The binder covers a surface of the Enterobacterales mobile element protein where several β-strands meet a helix. The strands offer aromatic and other nonpolar side chains among polar ones, and the helical side mixes small alanines with charged residues. The binder is a 90-residue miniprotein that faces this surface with its first helix and a β-sheet.

Target sequence: MALNDSKIRAAKPLAKSYKLTDSQGLYLTVSASGAKLWYFRYRLGGKENRLAFGPYPQTTLSEAREKRDAARNKRPAFGDRRQSSTSVSP

Starting binder: SSQEEFYNVLIKEAEGMTLIDIEAEYDKKKGNLSIFMTFKDKNGKKRFLFIMAKISKKGAKIIKKVIKKVKKMSAKTAVKIILTAIKLLQ

Co-folded model of the target and the binder:
Amino acid sequence: MALNDSKIRAAKPLAKSYKLTDSQGLYLTVSASGAKLWYFRYRLGGKENRLAFGPYPQTTLSEAREKRDAARNKRPAFGDRRQSSTSVSP
Amino acid sequence: SSQEEFYNVLIKEAEGMTLIDIEAEYDKKKGNLSIFMTFKDKNGKKRFLFIMAKISKKGAKIIKKVIKKVKKMSAKTAVKIILTAIKLLQ
């Protein structure tokens, strides 16, 4: 489910770009050329967007997770809000 | 290098965008400067860039001054100047 360095290092380029999902919106792309880039997926106004966080391995898994947490904390709209709490409806 | 390729991805993502806002925040405990940039694309939809870098308090002050100067520039130019300033001050 969550990534680890073994999975990332073992990921080989394929004919089409593909994604390896970590958690809470963080994922790694593997391009056909073999470039591995970190992204963070979020929704704004019902539409999906992404932030680029940097290349693997220069941006490590731990560092990418730190960037995800920082982005989520700085902009609440980047967070996953499907629970809860509040339930309170306006 | 892979870092230069990543910077080029960020610069290309800003191409054709309208710069709306830049916010910078420095975390003294971790030594991280976080920069959130807000753009509008050609369709008027909001897009963001998030840049986080390890940098000294003095470097962060200089970057904040650079940010004030680039707010009037094109989105592409602003991103290029900010990334260059980060590279020079690390």

All structures and effects on binding described here are computed, and none is measured. Each candidate is made from, and compared with, the baseline, which is the best design up to that point. Every swap is in the binder.

## Candidate 1: F6I

Assessed for binding, the F6I variant is predicted to hold the target far less strongly than the baseline. Binder Phe6, in helix 1, lies against target Ala52, Phe53, Gly54 and Pro55. With isoleucine there, the binder cannot be placed reliably. A flat ring probably covers this stretch of small residues and exposed backbone better than a short, branched side chain. Phe6 stays.

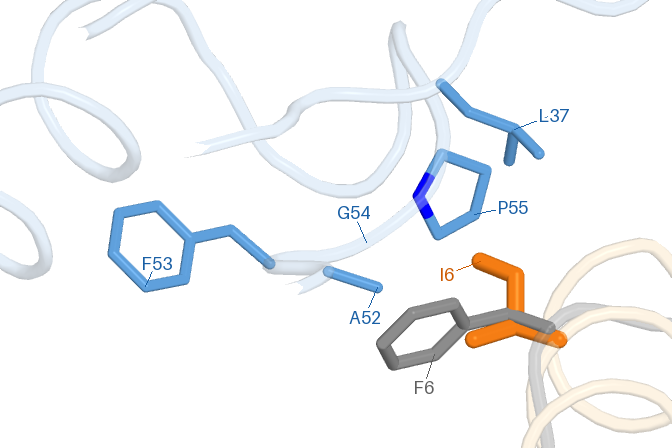
F6I, laid onto the earlier design's pose, with the old side chain gray, the new one orange, and target Leu37 and Ala52 to Pro55 blue. Here and below, any dashes link polar atoms that lie close in one sampled model; some don't hold up in repeat predictions, and the text doesn't count them.

## Candidate 2: R47Q

The predicted interaction suffers with R47Q. Binder Arg47, in strand 3, hydrogen-bonds to target Asn49, whereas glutamine only grazes it, and the binder shifts on the target. Hydrogen bond, reach and positive charge are lost together, so this swap alone cannot say which matters. It is dropped.

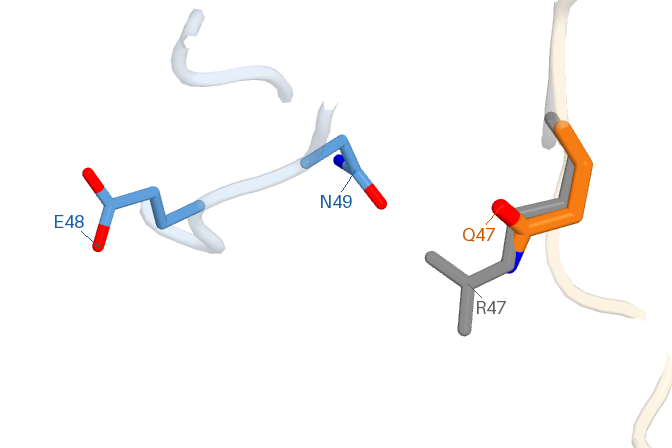
R47Q beside target Glu48 and Asn49.

## Candidate 3: S2K

Edited by S2K, the binder is expected to bind much less strongly. Binder Ser2, at the start of helix 1, rests against target Pro55, and the lysine variant has no dependable bound arrangement. A long, charged side chain may be hard to fit so close to the proline ring. The baseline is unchanged.

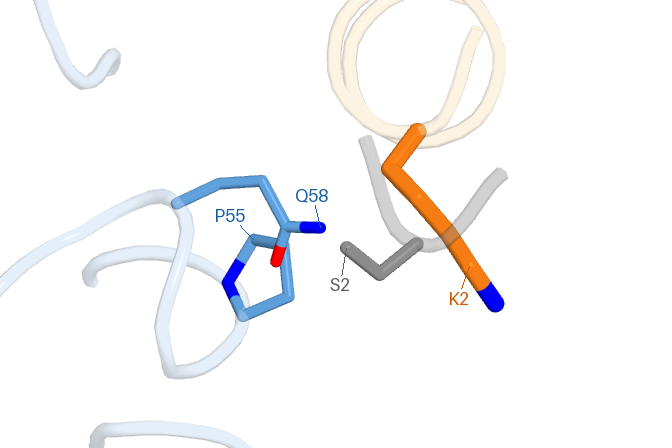
S2K with target Pro55 and Gln58.

## Candidate 4: E23N

Consider E23N, which leaves predicted binding about where it was. Binder Glu23, in strand 1, forms a salt bridge with target Arg75, while asparagine finds no lasting partner. The bridge appears to contribute little, as is common for ion pairs exposed to water. With no gain, the swap is not adopted.

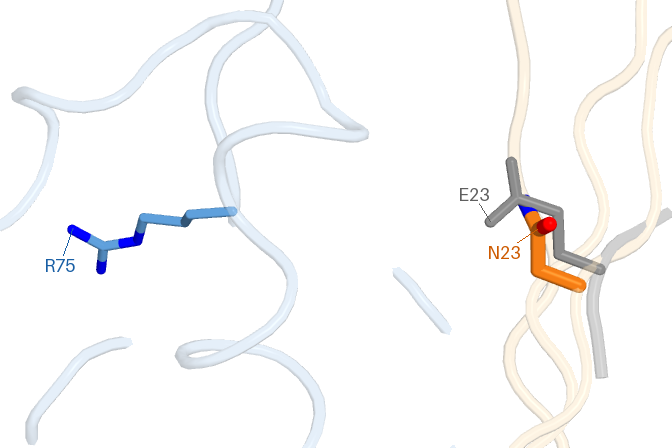
E23N near target Arg75.

## Candidate 5: L10M/K30H/M52D

The computed verdict on L10M/K30H/M52D is strongly destabilizing for binding. In the baseline, helix 1 residue Leu10 brushes target Ala52, loop residue Lys30 pairs with target Glu66, and strand 3 residue Met52 leans on target Lys67. The variant cannot be positioned with confidence. Aspartate offers little nonpolar surface and could be repelled by Glu66, but no single swap can be blamed. None is kept.

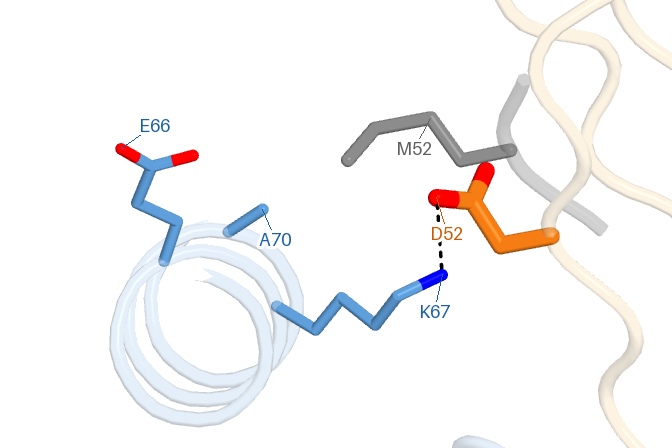
M52D with target Glu66, Lys67 and Ala70.

## Candidate 6: F6Y

For the F6Y variant, the predicted strength of binding grows. Binder Tyr6 covers target Ala52, Phe53, Gly54 and Pro55, just as phenylalanine does, so the contacts do not explain the gain. Tyrosine keeps the flat ring that isoleucine lacks, and its hydroxyl may suit a partly exposed site. F6Y enters the baseline.

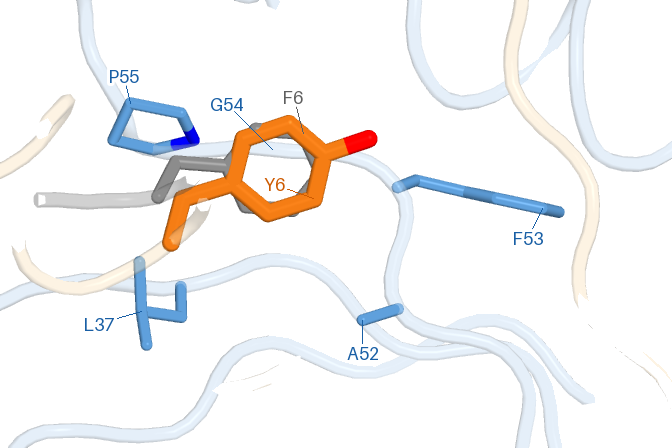
F6Y with target Leu37 and Ala52 to Pro55.

## Candidate 7: F36Y

The F36Y variant is modelled as binding about as strongly as the baseline. Binder Phe36, in strand 2, touches target Lys74, Arg75 and Phe78, and tyrosine retains only Lys74. An aromatic ring here can apparently give up some partners at little cost. Phe36 remains.

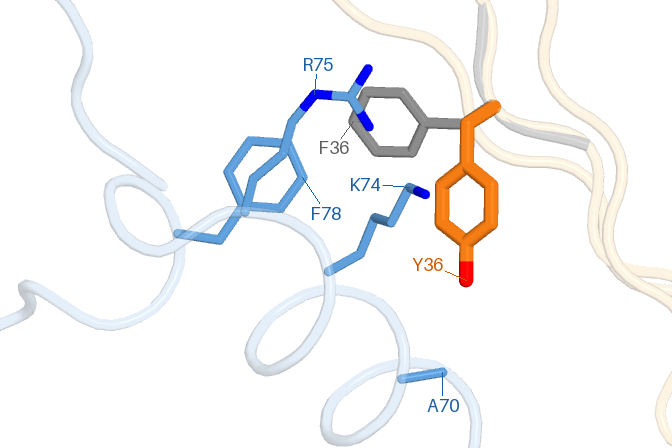
F36Y among target Ala70, Lys74, Arg75 and Phe78.

## Candidate 8: K30Q

The computed interaction is essentially unaffected by K30Q. The salt bridge from binder Lys30 to target Glu66 gives way to a glancing contact from neutral glutamine. Like the bridge from binder Glu23, this one seems dispensable. The swap is not carried forward.

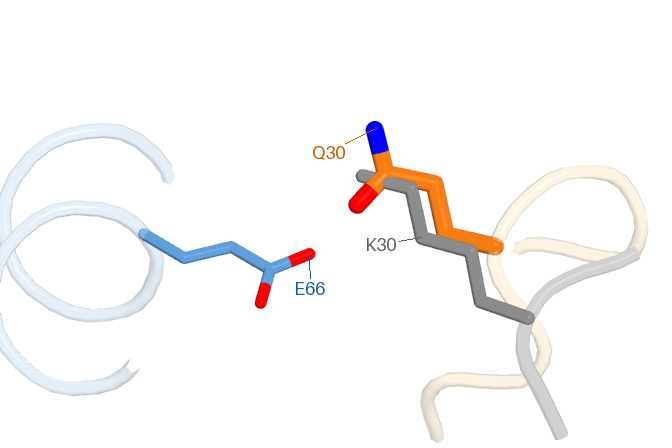
K30Q opposite target Glu66.

## Candidate 9: F36E

With F36E, the binder is predicted to bind far less strongly. Binder Glu36 still lies along target Lys74 and Arg75 and forms a salt bridge with the latter, while binder Asn32 regains a hydrogen bond to target Glu66 seen in the starting design. Contact with target Phe78 disappears, but tyrosine loses that too without harm. The likelier cause is the exchange of a bulky ring for a charge that is costly to shield from water. The baseline stands.

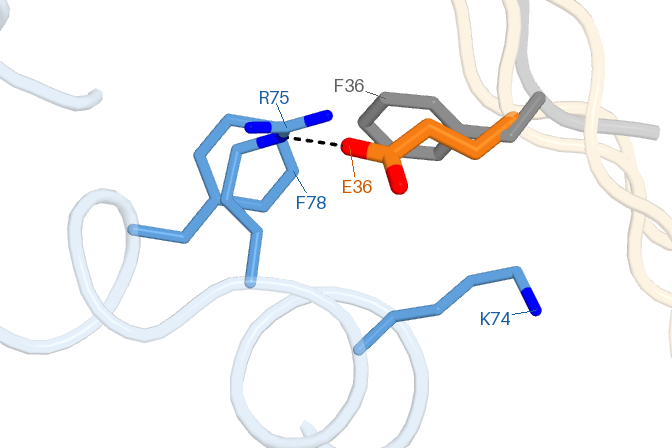
F36E with target Lys74, Arg75 and Phe78.

## Candidate 10: S2A/F36W/K45N

Consider S2A/F36W/K45N, which improves predicted binding. Binder Ala2 keeps serine's contact with target Pro55. Binder Trp36 holds on to target Lys74 and Phe78 and trades Arg75 for the nonpolar Leu51 and Ala71. In strand 3, Lys45 has no stable partner, and its replacement, Asn45, just reaches target Lys47 without bringing a like charge. Binder Asn32 again hydrogen-bonds to target Glu66.

The larger ring plausibly covers more nonpolar surface, but the swaps are not tested separately and the gain belongs to the set. All three join the baseline.

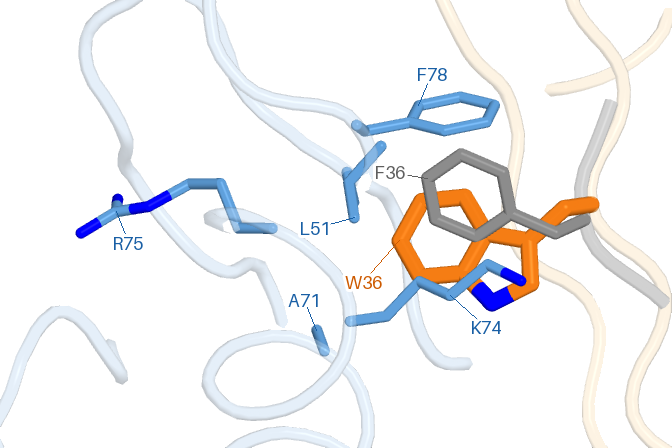
F36W with target Leu51, Ala71, Lys74, Arg75 and Phe78.

## Candidate 11: V9Q/F50D/K54R

V9Q/F50D/K54R is computed to be severely destabilizing for binding. Beforehand, binder Val9 in helix 1 skims target Leu37, Tyr39 and Ala52. In strand 3, binder Phe50 sits against target Phe53, Lys67 and Ala70, and binder Lys54 makes no regular contact. Afterwards, no trustworthy complex emerges. Putting a carboxylate in place of the well-packed Phe50 is the natural suspect, though its effect is not isolated. The set is discarded.

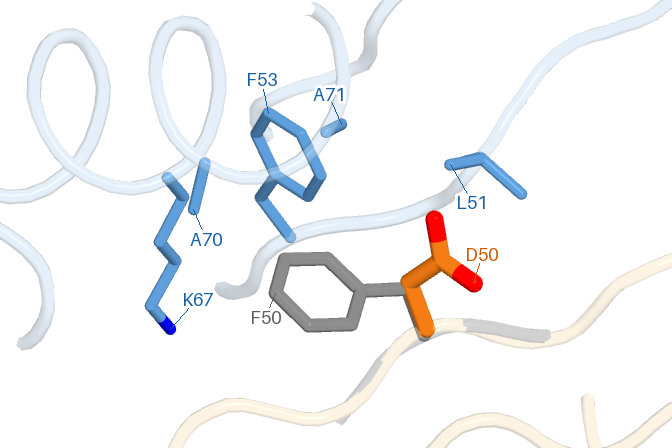
F50D, laid onto the earlier design's pose, with target Leu51, Phe53, Lys67, Ala70 and Ala71.

## Candidate 12: Y6F/T38F/F48V

For Y6F/T38F/F48V, the expected strength of binding shrinks sharply. Binder position 6 keeps its partners but undoes a favorable swap. In strand 2, Phe38 reaches target Pro76 and Phe78, where threonine has no steady contact. In strand 3, binder Phe48 lies among target Tyr42, Leu44 and Phe78, and the smaller valine exchanges Leu44 for Leu51. The new ring at 38 does not rescue the combination, and how the loss divides among the swaps is unknown. None is retained.

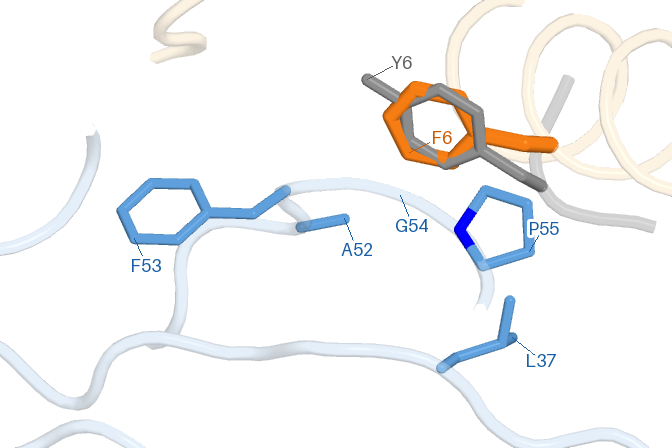
Y6F with target Leu37 and Ala52 to Pro55.

## Candidate 13: L49Q

The L49Q variant is predicted to bind the target more strongly than the baseline. At binder position 49, in strand 3, leucine and glutamine alike make only marginal contact with target Leu51, so the contacts offer no explanation. An indirect effect on how the strand sits is possible. L49Q is carried forward.

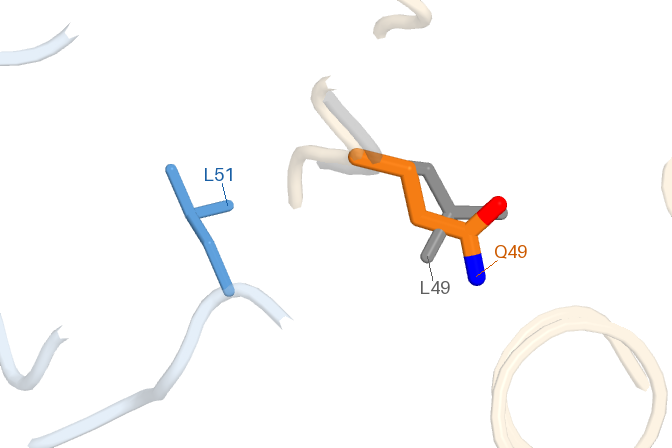
L49Q near target Leu51.

## Candidate 14: Y6N/E13K/F50L

The modelled interaction suffers badly with Y6N/E13K/F50L. Of the patch covered by binder Tyr6, asparagine reaches only target Pro55. In helix 1, binder Glu13 has a salt bridge with target Arg50, whereas lysine hydrogen-bonds to that residue's backbone. Binder Leu50 keeps target Phe53 and Lys67 but loses Ala70.

Elsewhere, binder Glu5 hydrogen-bonds to target Ser31, the backbone of binder Phe48 bonds to target Tyr42, and binder Met52 meets target Phe53. These additions apparently cannot offset the combined loss of aromatic rings and reversal of a charge. The baseline is kept.

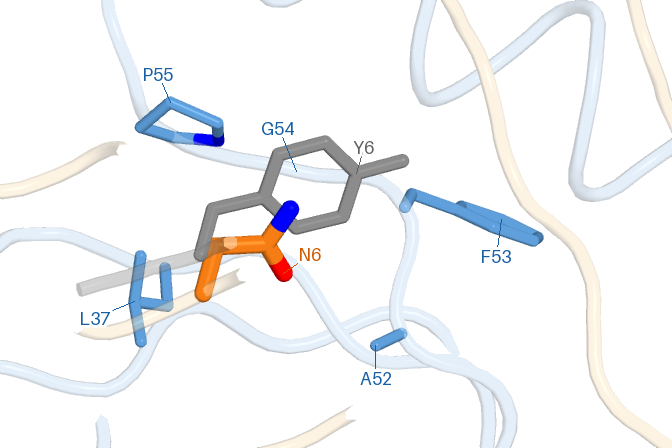
Y6N with target Leu37 and Ala52 to Pro55.

## Candidate 15: R47K

Edited by R47K, the binder is expected to bind about as strongly. Binder Arg47 lies against target Asn49 and hydrogen-bonds to it, while lysine only brushes Asn49 and Tyr42. Both lysine and glutamine lose the hydrogen bond, yet only glutamine lowers predicted binding, which suggests that length or positive charge matters more. Arg47 stays.

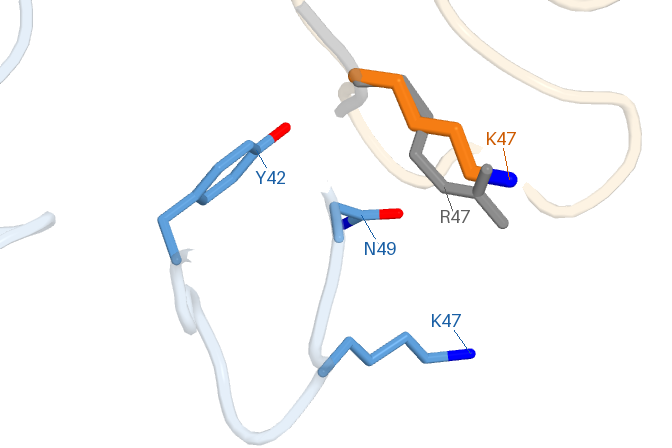
R47K with target Tyr42, Lys47 and Asn49.

## Candidate 16: E13R

Consider E13R, which worsens predicted binding. Binder Arg13 lies against target Arg50 and hydrogen-bonds to its backbone, but the former salt bridge becomes a close approach of two positive charges. Binder Gln3 also loses touch with target Pro55. Repulsion in place of attraction is the probable cause, and it may also contribute to the result for the variant containing E13K. The swap is dropped.

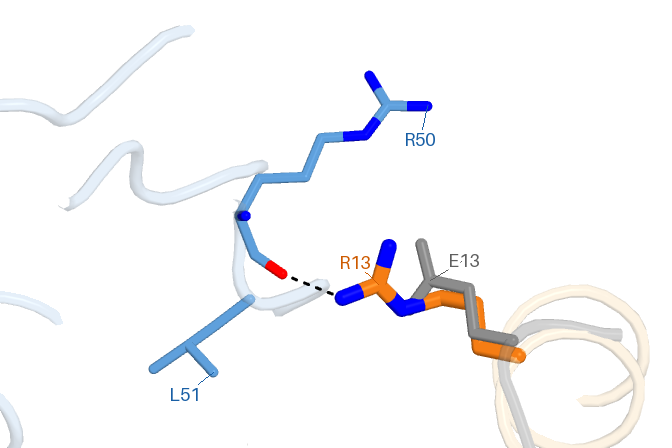
E13R beside target Arg50 and Leu51.

## Candidate 17: L10W

The computed verdict on L10W is strongly destabilizing for binding. Binder Trp10 makes no more than leucine's faint contact with target Ala52. The backbone of binder Phe48 gains a hydrogen bond to target Tyr42 and binder Met52 meets target Glu66, but binder Ala2 leaves target Pro55. These distant changes hint that the bulky ring disturbs how helix 1 is seated. Leu10 stays.

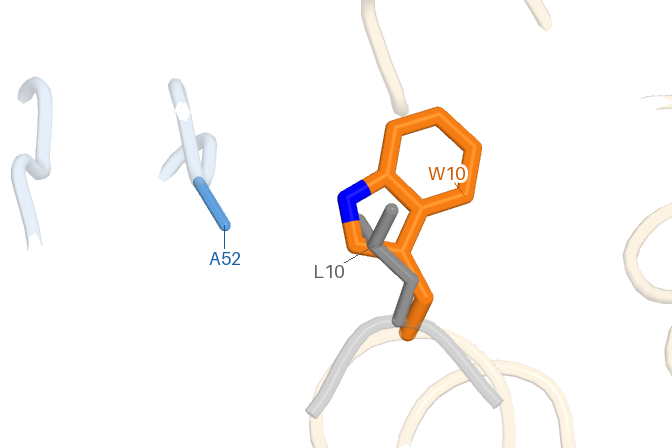
L10W near target Ala52.

## The final design

The best design overall is candidate 13, which carries S2A/F6Y/F36W/K45N/L49Q. It is predicted to bind far better than the starting binder, and its interface is modelled with confidence.

Final binder: SAQEEYYNVLIKEAEGMTLIDIEAEYDKKKGNLSIWMTFKDKNGNKRFQFIMAKISKKGAKIIKKVIKKVKKMSAKTAVKIILTAIKLLQ

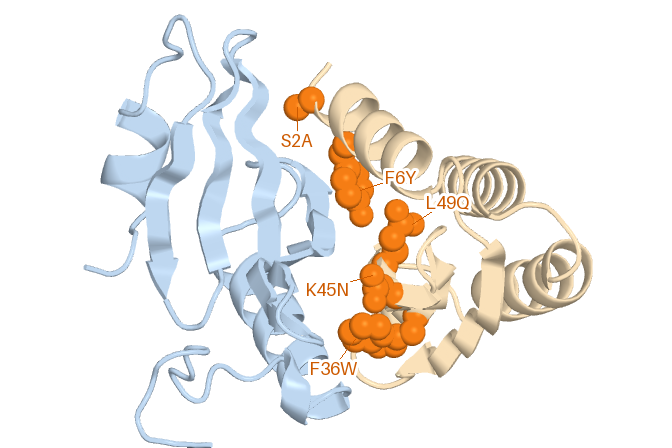
The whole final complex, with the target pale blue, the binder pale orange and the side chains that differ from the start as orange spheres.

## What the target wants

The predictions favor an interface built on aromatic side chains. Binder position 6 needs a flat ring over target Ala52 to Pro55, with tyrosine preferred to phenylalanine and isoleucine strongly disfavored. Position 36 suits an aromatic near target Lys74 and Phe78, and the tryptophan of the best design also reaches Leu51 and Ala71. Binder Phe48, against target Tyr42, Leu44, Arg75 and Phe78, and binder Phe50, against target Phe53, Lys67 and Ala70, look worth preserving along with binder Met52, although these are changed only in combinations.

Around this core, the models favor a small residue at binder position 2, glutamate at 13 facing target Arg50, a long, positive side chain at 47 and, for unclear reasons, glutamine over leucine at 49. The salt bridges from binder positions 23 and 30 can each be given up with little predicted effect. The swaps to avoid are those that put lysine at 2, tryptophan at 10, arginine at 13 or glutamate at 36, even where the swap brings a new hydrogen bond or salt bridge.